# Mutating an antibody Fv against a Lachnospiraceae helix-turn-helix protein

The target was a helix-turn-helix domain-containing protein from Lachnospiraceae.

Target sequence: MPQTSHPISSDQEHAVLTVLSVADVAEYLCVGKNRVYELLNTGKLKGFRIGVAWKISQVALEAYILDASKL

Starting Fv, with heavy (HC) and light (LC) chains each numbered sequentially: VH: EVQLQQSGPELVQPGASVKISCKTSGYIFTDDAMHWVKQSHGKSLEWIGGILMNNGYTSYKQSFKDKATLTVDKSSSTAYMELNSLTSEDSAVYYCATEEKEYWGQGTLVTVSA VL: DILLTQSPAILSVSPGERVSFSCRASQSVGNELHWFQQRINGSPRLLIEYTSTLQSGIPSRFSGSGSGTDFTLTINSVESEDIADYYCQQSVGDYWTFGSGTKLEIK

Predicted structure:
């Protein structure tokens, strides 16, 4: 069993379901917002909608980065 | 170069309906929405709802669900809002705006005669 | 619903002065608080998105700060072209909410 698996590097530690906007993801990935919409539309980045707005969990963003990096 | 061009002002009688258009040029919707906002004279802005330009999925503020109907024509890049059963309380300027809020139409004045 | 309270309703300042607009949310909106300028007979114009991100074409005298429930728009040296109404807006949930606005007057 893991005994020390909690990250301590950010204000969001212990919040595994942190929710990001398209703008947050665009800033994080250093791309334009339209590229993030493309990733969501093709399913390469997993997101969910609240109303008409896309939201992305931090876990989904991290999974995308790992997969795109072939890790 | 991006423009949201709304249809012109409307003077209508109580009980009628009106359909406002918002034609986009220079902007490509990938998977984002067009939003509609009401501004009564001398008052703040009130969100009505949004519509996905690609597939027509809508989300409405609860108070507007029986008042407003949002539609799109993808081939002309035009969004529409229909307001039904008009009363004097519907007199306002109505705006369309893109999801990321950087582009707004010029507004459409709707006046419901007393 | 998330309510946005703007204060004061009117700010009256001289050209060149520093001015700050306050917006308080009834519950946390994270960083999803945006600022708009609306000149008379004009459409809303996005100044600041996501608390502090200055939009392209907006003069650098505008800045935004805050977090959670308390947010501030600042103009560090007011110019006559800044006469307008200023609104805050949140986009956290499945709806947008706008504040009641603050009118900026230049003496």
């Amino acid at each position: 069993m893991p005994q020390t698996s909690h990250p301590i590097s950010s204000d969001q530690e212990h919040a595994v379901l942190t929710v990001l906007s398209v703008a947050d993801v665009a800033e994080y990935l250093c791309v334009g917002k339209n590229r993030v919409y493309e990733l969501l539309n093709t399913g390469k980045l997993k997101g969910f909608r609240i109303g008409v707005a896309w939201k992305i969990s931090q876990v989904a963003l991290e999974a995308y980065i790992l997969d795109a990096s072939k890790l | 170069e991006v423009q949201l061009q709304q249809s012109g002002p409307e003077l209508v009688q109580p009980g009628a309906s009106v359909k406002i258009s918002c034609k986009t040029s220079g902007y490509i919707f990938t998977d984002d929405a067009m939003h509609w906002v009401k501004q009564s004279h001398g008052k703040s802005l009130e969100w009505i709802g949004g519509i996905l330009m690609n597939n027509g999925y809508t989300s409405y503020k609860q108070s507007f669900k029986d008042k407003a109907t949002l539609t799109v024509d993808k081939s002309s890049s035009t969004a529409y809002m229909e307001l039904n059963s008009l009363t004097s309380e519907d007199s306002a300027v109505y705006y369309c705006a893109t999801e990321e809020k950087e582009y707004w139409g010029q507004g459409t004045l709707v006046t419901v005669s007393a | 619903d998330i309510l946005l309270t703007q204060s004061p309703a009117i700010l009256s300042v001289s050209p060149g002065e520093r001015v700050s607009f306050s917006c308080r949310a009834s519950q946390s909106v994270g960083n999803e608080l945006h600022w708009f300028q609306q000149r008379i007979n004009g459409s809303p114009r996005l100044l600041i998105e996501y608390t502090s991100t200055l939009q392209s074409g907006i003069p650098s005298r505008f800045s935004g700060s805050g977090s959670g429930t308390d947010f501030t728009l600042t103009i560090n040296s007011v110019e006559s072209e800044d006469i307008a109404d200023y609104y805050c807006q949140q986009s956290v949930g499945d709806y947008w909410t706008f504040g009641s606005g603050t009118k900026l007057e230049i003496k």

All structures and binding effects described here were computed, and none was measured.

## HC CDR2 beside target V52

The first variant was HC G50→N, and the predicted call was much worse. This CDR2 glycine had only grazed target V52, and with asparagine there the complex could not be modelled reliably. The site may have lacked room for the side chain, or relied on glycine's backbone freedom. The starting design remained the baseline.

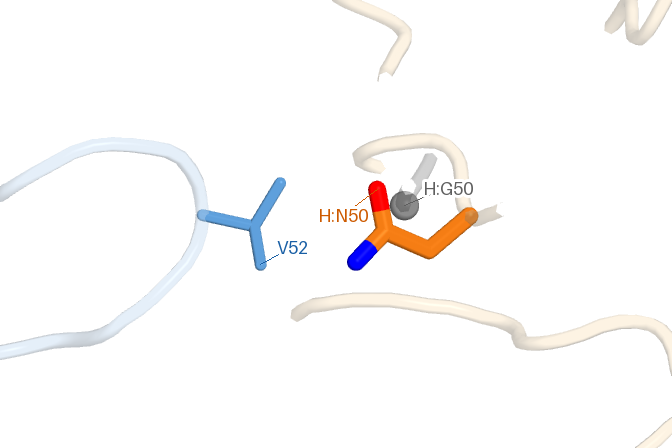
HC G50→N beside target V52, with the old side chain in gray, the new one in orange and target residues in blue. These views use one predicted model apiece and draw its polar contacts as dashes; only those that persist from model to model count as bonds in the text.

HC T58→V seemed to enhance predicted affinity, and became the baseline. The threonine, also in CDR2, had brushed target V52, whereas the valine made no consistent contact. Elsewhere, HC E99 began packing against target A53, and HC D31 lost a backbone hydrogen bond to target W54. Trading a hydroxyl for a methyl keeps the branched shape and may have subtly adjusted the loop, but the contacts did not explain the gain.

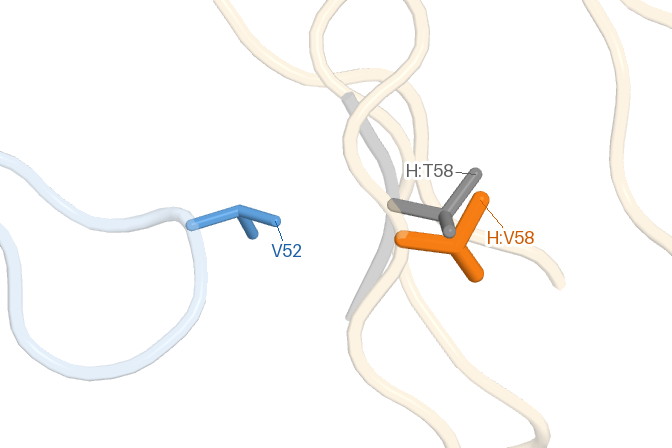
HC T58→V, shown with target V52.

## The LC loops and their HC partners

With LC N31→R and LC D94→E, the binder was predicted to hold the target more tightly. In CDR1, LC N31 had hydrogen-bonded to target D24, while the arginine formed salt bridges with both D24 and E27. These acids sit about one helical turn apart, an arrangement that suits a long, positively charged side chain. In CDR3, the longer LC E94 kept the aspartate's packing against target I50 and also reached G51.

Across the interface, HC T30 gained packing and a hydrogen bond with target N34, and HC D32 gained a salt bridge to target R49. The arginine offered the clearest chemical rationale, although neither mutation was tested alone. Both were carried forward.

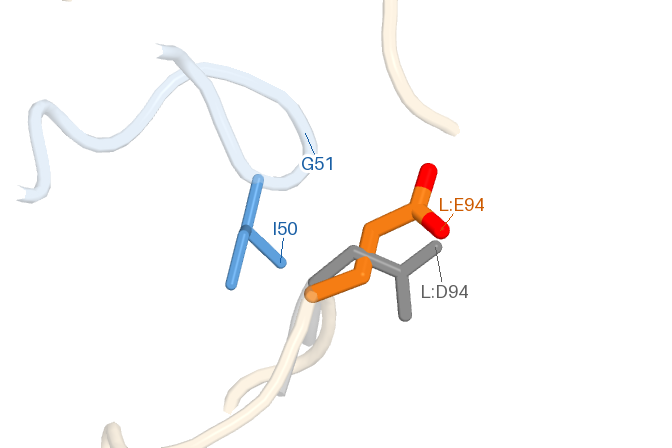
LC D94→E, shown with target I50 and G51.

For HC D32→G with HC E100→Y, the computed call was much worse. In CDR1, HC D32 had made a salt bridge to target R49 and a hydrogen bond to W54. In CDR3, HC E100 had lain against target K33 and Y37, pairing with the lysine's charge and hydrogen-bonding to the tyrosine. The variant gave no trustworthy pose, so its contacts were unknown. Removing two acids that faced basic residues was a plausible cause, and the pair was discarded.

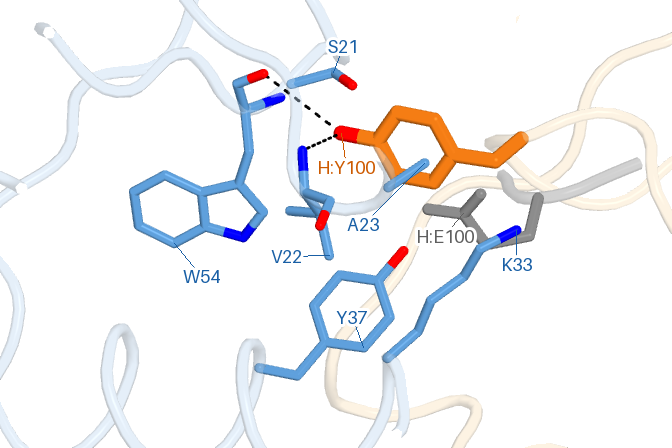
HC E100→Y, shown with target residues including K33, Y37 and W54.

HC D31→W plus LC E32→Y seemed to leave modelled affinity intact. Neither residue at HC 31 held a steady contact in this comparison. In LC CDR1, the glutamate's salt bridge to target K55 gave way to tyrosine packing against target S21 and D24, with a hydrogen bond to D24. Meanwhile, LC Y50 lost its packing and hydrogen bond with target S21. The gains and losses may have cancelled, and the baseline stayed as it was.

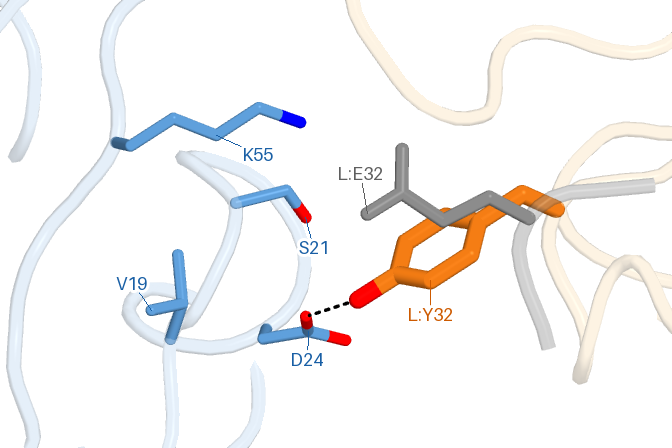
LC E32→Y, shown with target V19, S21, D24 and K55.

With HC L52→I, HC Y57→D, LC S91→T and LC V92→Y, the modelled binder appeared to bind about as tightly as the baseline. In HC CDR2, isoleucine packed against target R49 and V52 just as leucine had. HC Y57 had rested on target G51 and V52, while the aspartate only skimmed V52. Both LC CDR3 positions stayed at the fringe of target K55, so their extra bulk added no real contact. This variant was not kept.

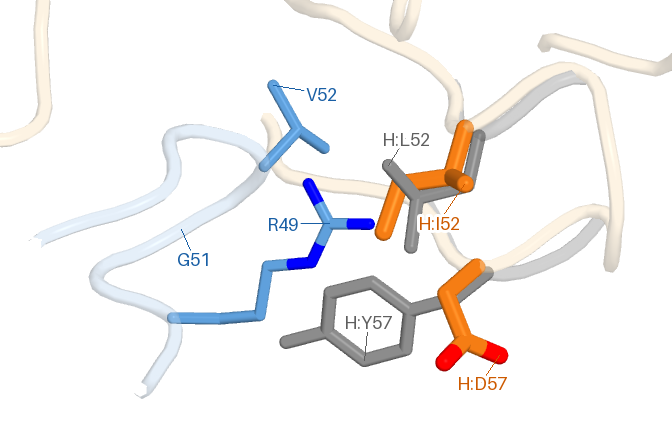
HC L52→I and HC Y57→D, shown with target R49, G51 and V52.

## The HC loops around target Y37 and R49

HC D32→Y with HC L52→I drew a predicted call of much worse. The isoleucine again preserved the packing against target R49 and V52. The tyrosine, however, lost the aspartate's salt bridge to target R49 and hydrogen bond to W54, and was left scarcely touching R49.

The binder also shifted. HC F29 settled against target N34 and Y37, and HC D31 took over the bridge to target R49, while HC T30 let go of target N34 and HC E99 left target A53. The contacts suggested that tyrosine fitted poorly in this particular loop sequence and pose, although it was not tested alone. The baseline was retained.

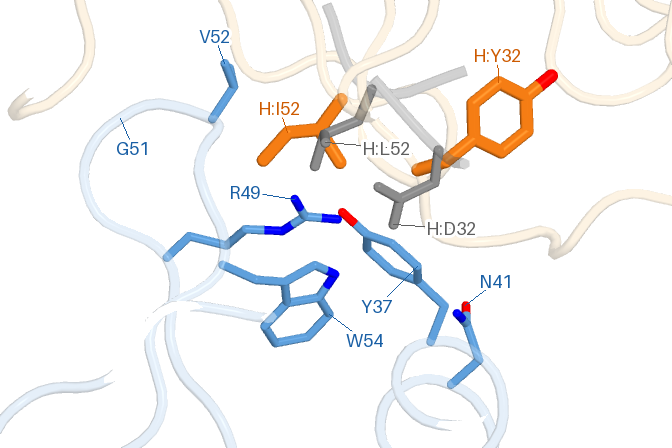
HC L52→I and HC D32→Y, shown with target residues including Y37, R49, V52 and W54.

HC D31→W together with HC D32→Y seemed to raise computed affinity, and both entered the baseline. The pose moved here too. HC D31 had lacked a stable contact, but the tryptophan lay against target Y37, E38 and N41, with a backbone hydrogen bond to N41. HC Y32 gave up the aspartate's links to target R49 and W54, instead packing on Y37 and hydrogen-bonding to N34.

HC E99 now supplied the salt bridge to target R49, and also packed against and hydrogen-bonded to Y37. HC T30 lost its hold on target N34, and HC S59 came away from target G51. Neither CDR1 mutation had produced a gain in its earlier pairing, which suggested that they cooperated: two adjacent aromatics could cover the helix face while a CDR3 acid met the arginine.

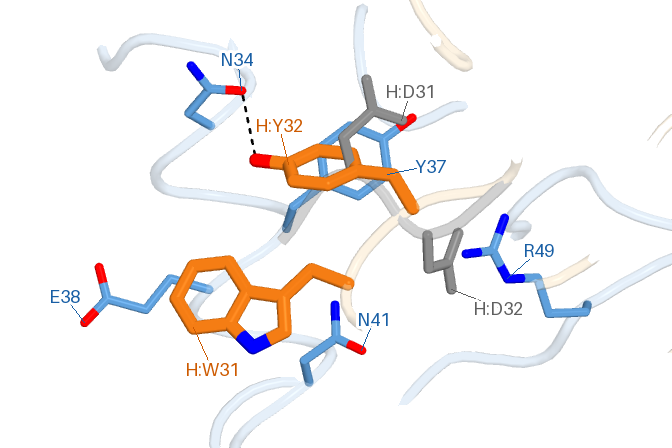
HC D31→W and HC D32→Y, with the old binder laid onto the new pose, beside target N34, Y37, E38, N41 and R49.

With HC L52→I, HC E99→Y, LC Y50→L and LC E94→G, the binder was expected to bind far less tightly. HC Y99 packed on target N34 but lost the glutamate's interactions with Y37 and R49. HC I52 kept the usual packing. In CDR2, LC L50 touched target D24 as well as A23, and in CDR3, LC G94 lost the packing on target G51 and merely brushed I50 and A53.

HC E100 also lost target K33, and LC E32 came close to the like-charged target D24. A new bridge from HC E102 to target K33 and restored HC S59 packing on target G51 apparently could not compensate. Disrupted charge pairing was a likely contributor, but no single mutation could be blamed, and the variant was dropped.

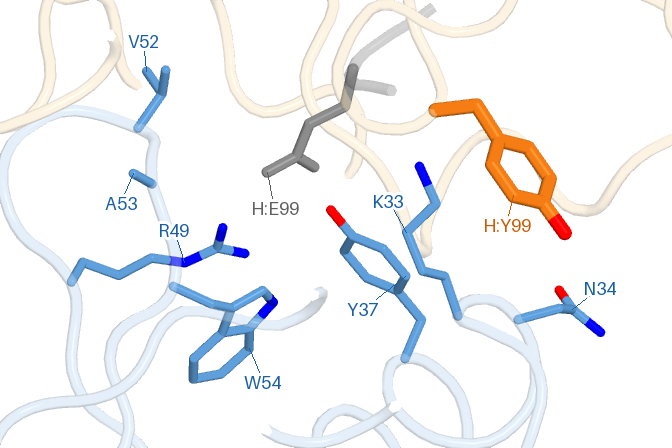
HC E99→Y, shown with target residues including K33, N34, Y37 and R49.

For HC Y32→Q with HC Y57→D, the modelled call was much worse. Glutamine still packed on target Y37 but lacked the tyrosine's hydrogen bond to N34. HC D57 gave up the ring's packing on target G51 and V52, keeping only a glancing contact with V52. HC S59 regained target G51, but HC E99 lost its bridge to target R49. HC Y57→D had been tolerated in an earlier combination, which cast some suspicion on the glutamine, though the pose had since changed. Neither was kept.

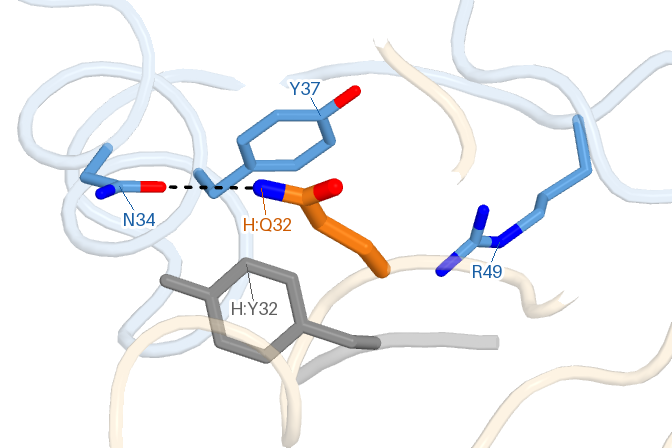
HC Y32→Q, shown with target N34, Y37 and R49.

## The LC loops and the target's R49 to A53 stretch

LC V29→I seemed to leave predicted affinity unchanged. Neither side chain at this CDR1 position engaged the target consistently, so the extra carbon probably mattered little to the interface. The baseline kept valine.

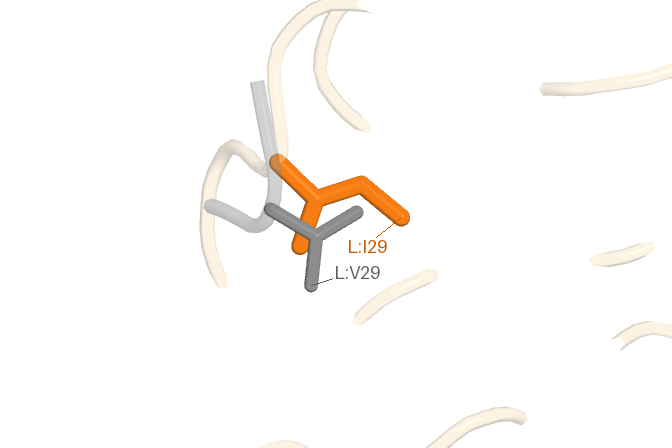
LC V29→I, with no target residue close enough to be drawn.

With LC E94→V, the binder appeared in the prediction to bind just as tightly. Glutamate had packed against target G51, and valine leaned on the neighbouring I50 instead. This suggested that the position did not need a negative charge in this background. The glutamate stayed.

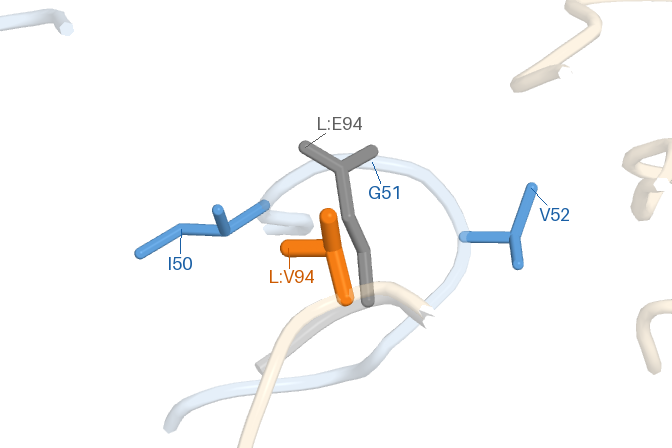
LC E94→V, shown with target I50, G51 and V52.

For HC L52→I alone, the computed call was no difference. Both isomers packed against target R49 and V52, so either aliphatic shape seemed adequate. That made this mutation an unlikely cause of the earlier losses in variants containing it. The baseline was unchanged.

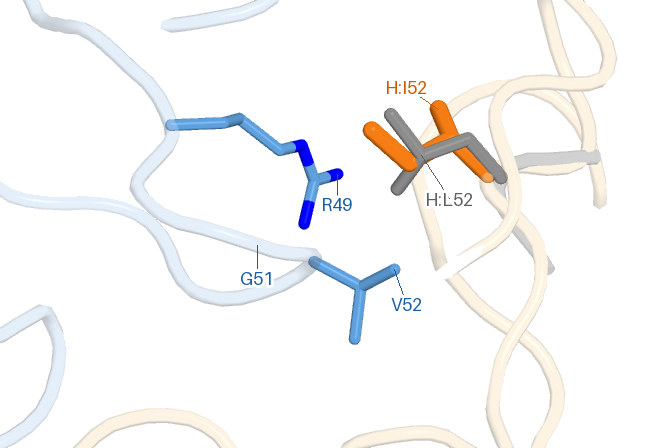
HC L52→I, shown with target R49, G51 and V52.

HC E99→F plus LC G93→Y seemed to diminish predicted affinity sharply. Like tyrosine before it, phenylalanine packed on target N34 and abandoned the glutamate's contacts with Y37 and R49. LC G93 had lightly touched target A53, while its replacement found no lasting partner. HC S59 gained packing on target G51, and HC E100 lost packing on target K33. Both variants with an aromatic at HC 99 fared badly, pointing to a need for the carboxylate, although each carried other mutations. This pair was rejected.

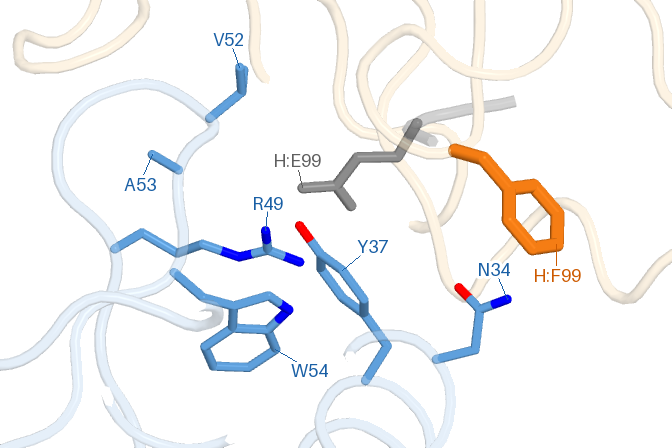
HC E99→F, shown with target residues including N34, Y37 and R49.

With HC L52→I, LC E32→Y, LC Y95→P and LC W96→Y, the binder was modelled as binding more tightly. HC I52 retained the packing on target R49 and V52. LC E32 no longer had a steady partner in this baseline, so the tyrosine gained a hydrogen bond to target D24 without sacrificing a salt bridge, as it had earlier.

In CDR3, neither residue at LC 95 made a stable contact, and LC Y96 just reached target V52 and A53, where tryptophan had held none. LC E94 gained a hydrogen bond to the backbone of target V52, perhaps because the proline and the smaller ring reshaped the loop. HC S59 returned to target G51, while HC Y57 left target V52. All four mutations were kept, with the credit belonging to the set.

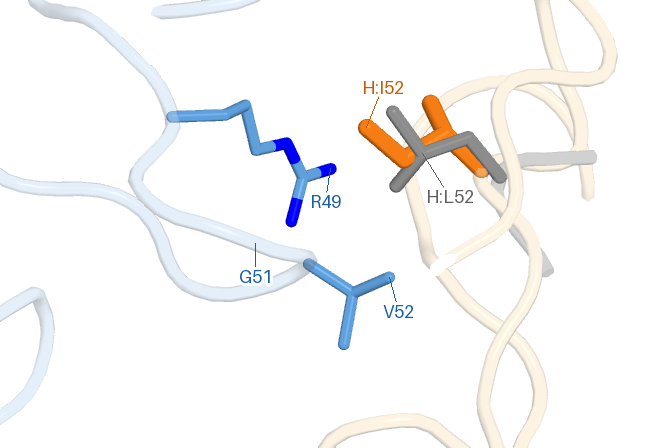
HC L52→I in this variant, beside target R49, G51 and V52.

## The whole interface

That last variant was the best overall, with a confidently modelled interface and far better predicted binding than the starting design.

Final sequence: VH: EVQLQQSGPELVQPGASVKISCKTSGYIFTWYAMHWVKQSHGKSLEWIGGIIMNNGYVSYKQSFKDKATLTVDKSSSTAYMELNSLTSEDSAVYYCATEEKEYWGQGTLVTVSA VL: DILLTQSPAILSVSPGERVSFSCRASQSVGRYLHWFQQRINGSPRLLIEYTSTLQSGIPSRFSGSGSGTDFTLTINSVESEDIADYYCQQSVGEPYTFGSGTKLEIK

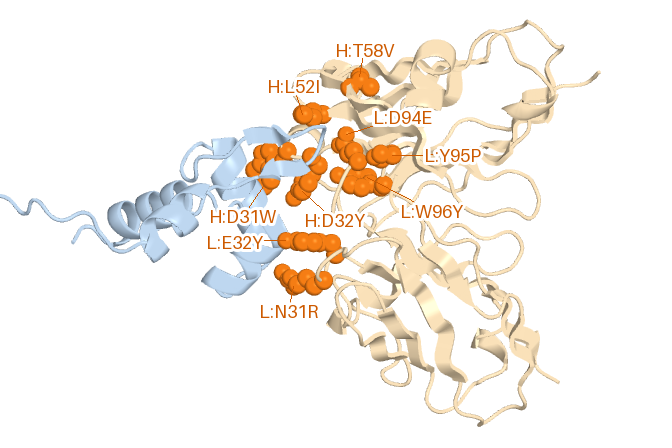
The final complex, with the target in pale blue, the binder in pale orange and side chains that differ from the start as orange spheres.

The predictions favored complementary charges around an aromatic patch. Tryptophan at HC 31 and tyrosine at HC 32, introduced together, covered the target helix from N34 to N41. Acids met the basic residues, with HC E99 at target R49 and HC E100, HC E102 and framework LC E49 around target K33. The acidic target pair D24 and E27 suited arginine at LC 31, supported by a hydrogen-bonding tyrosine at LC 32.

Packing completed the interface. LC Y50 rested on target A23, while HC A33, an aliphatic HC 52, HC Y57, HC S59 and LC E94 surrounded the target's G51 and V52 loop, where some substitutions were tolerated.

The predictions disfavored asparagine in place of HC G50, along with combinations that put aromatics at HC 99 or HC 100, glycine or glutamine at HC 32, or tyrosine at HC 32 without the neighbouring tryptophan.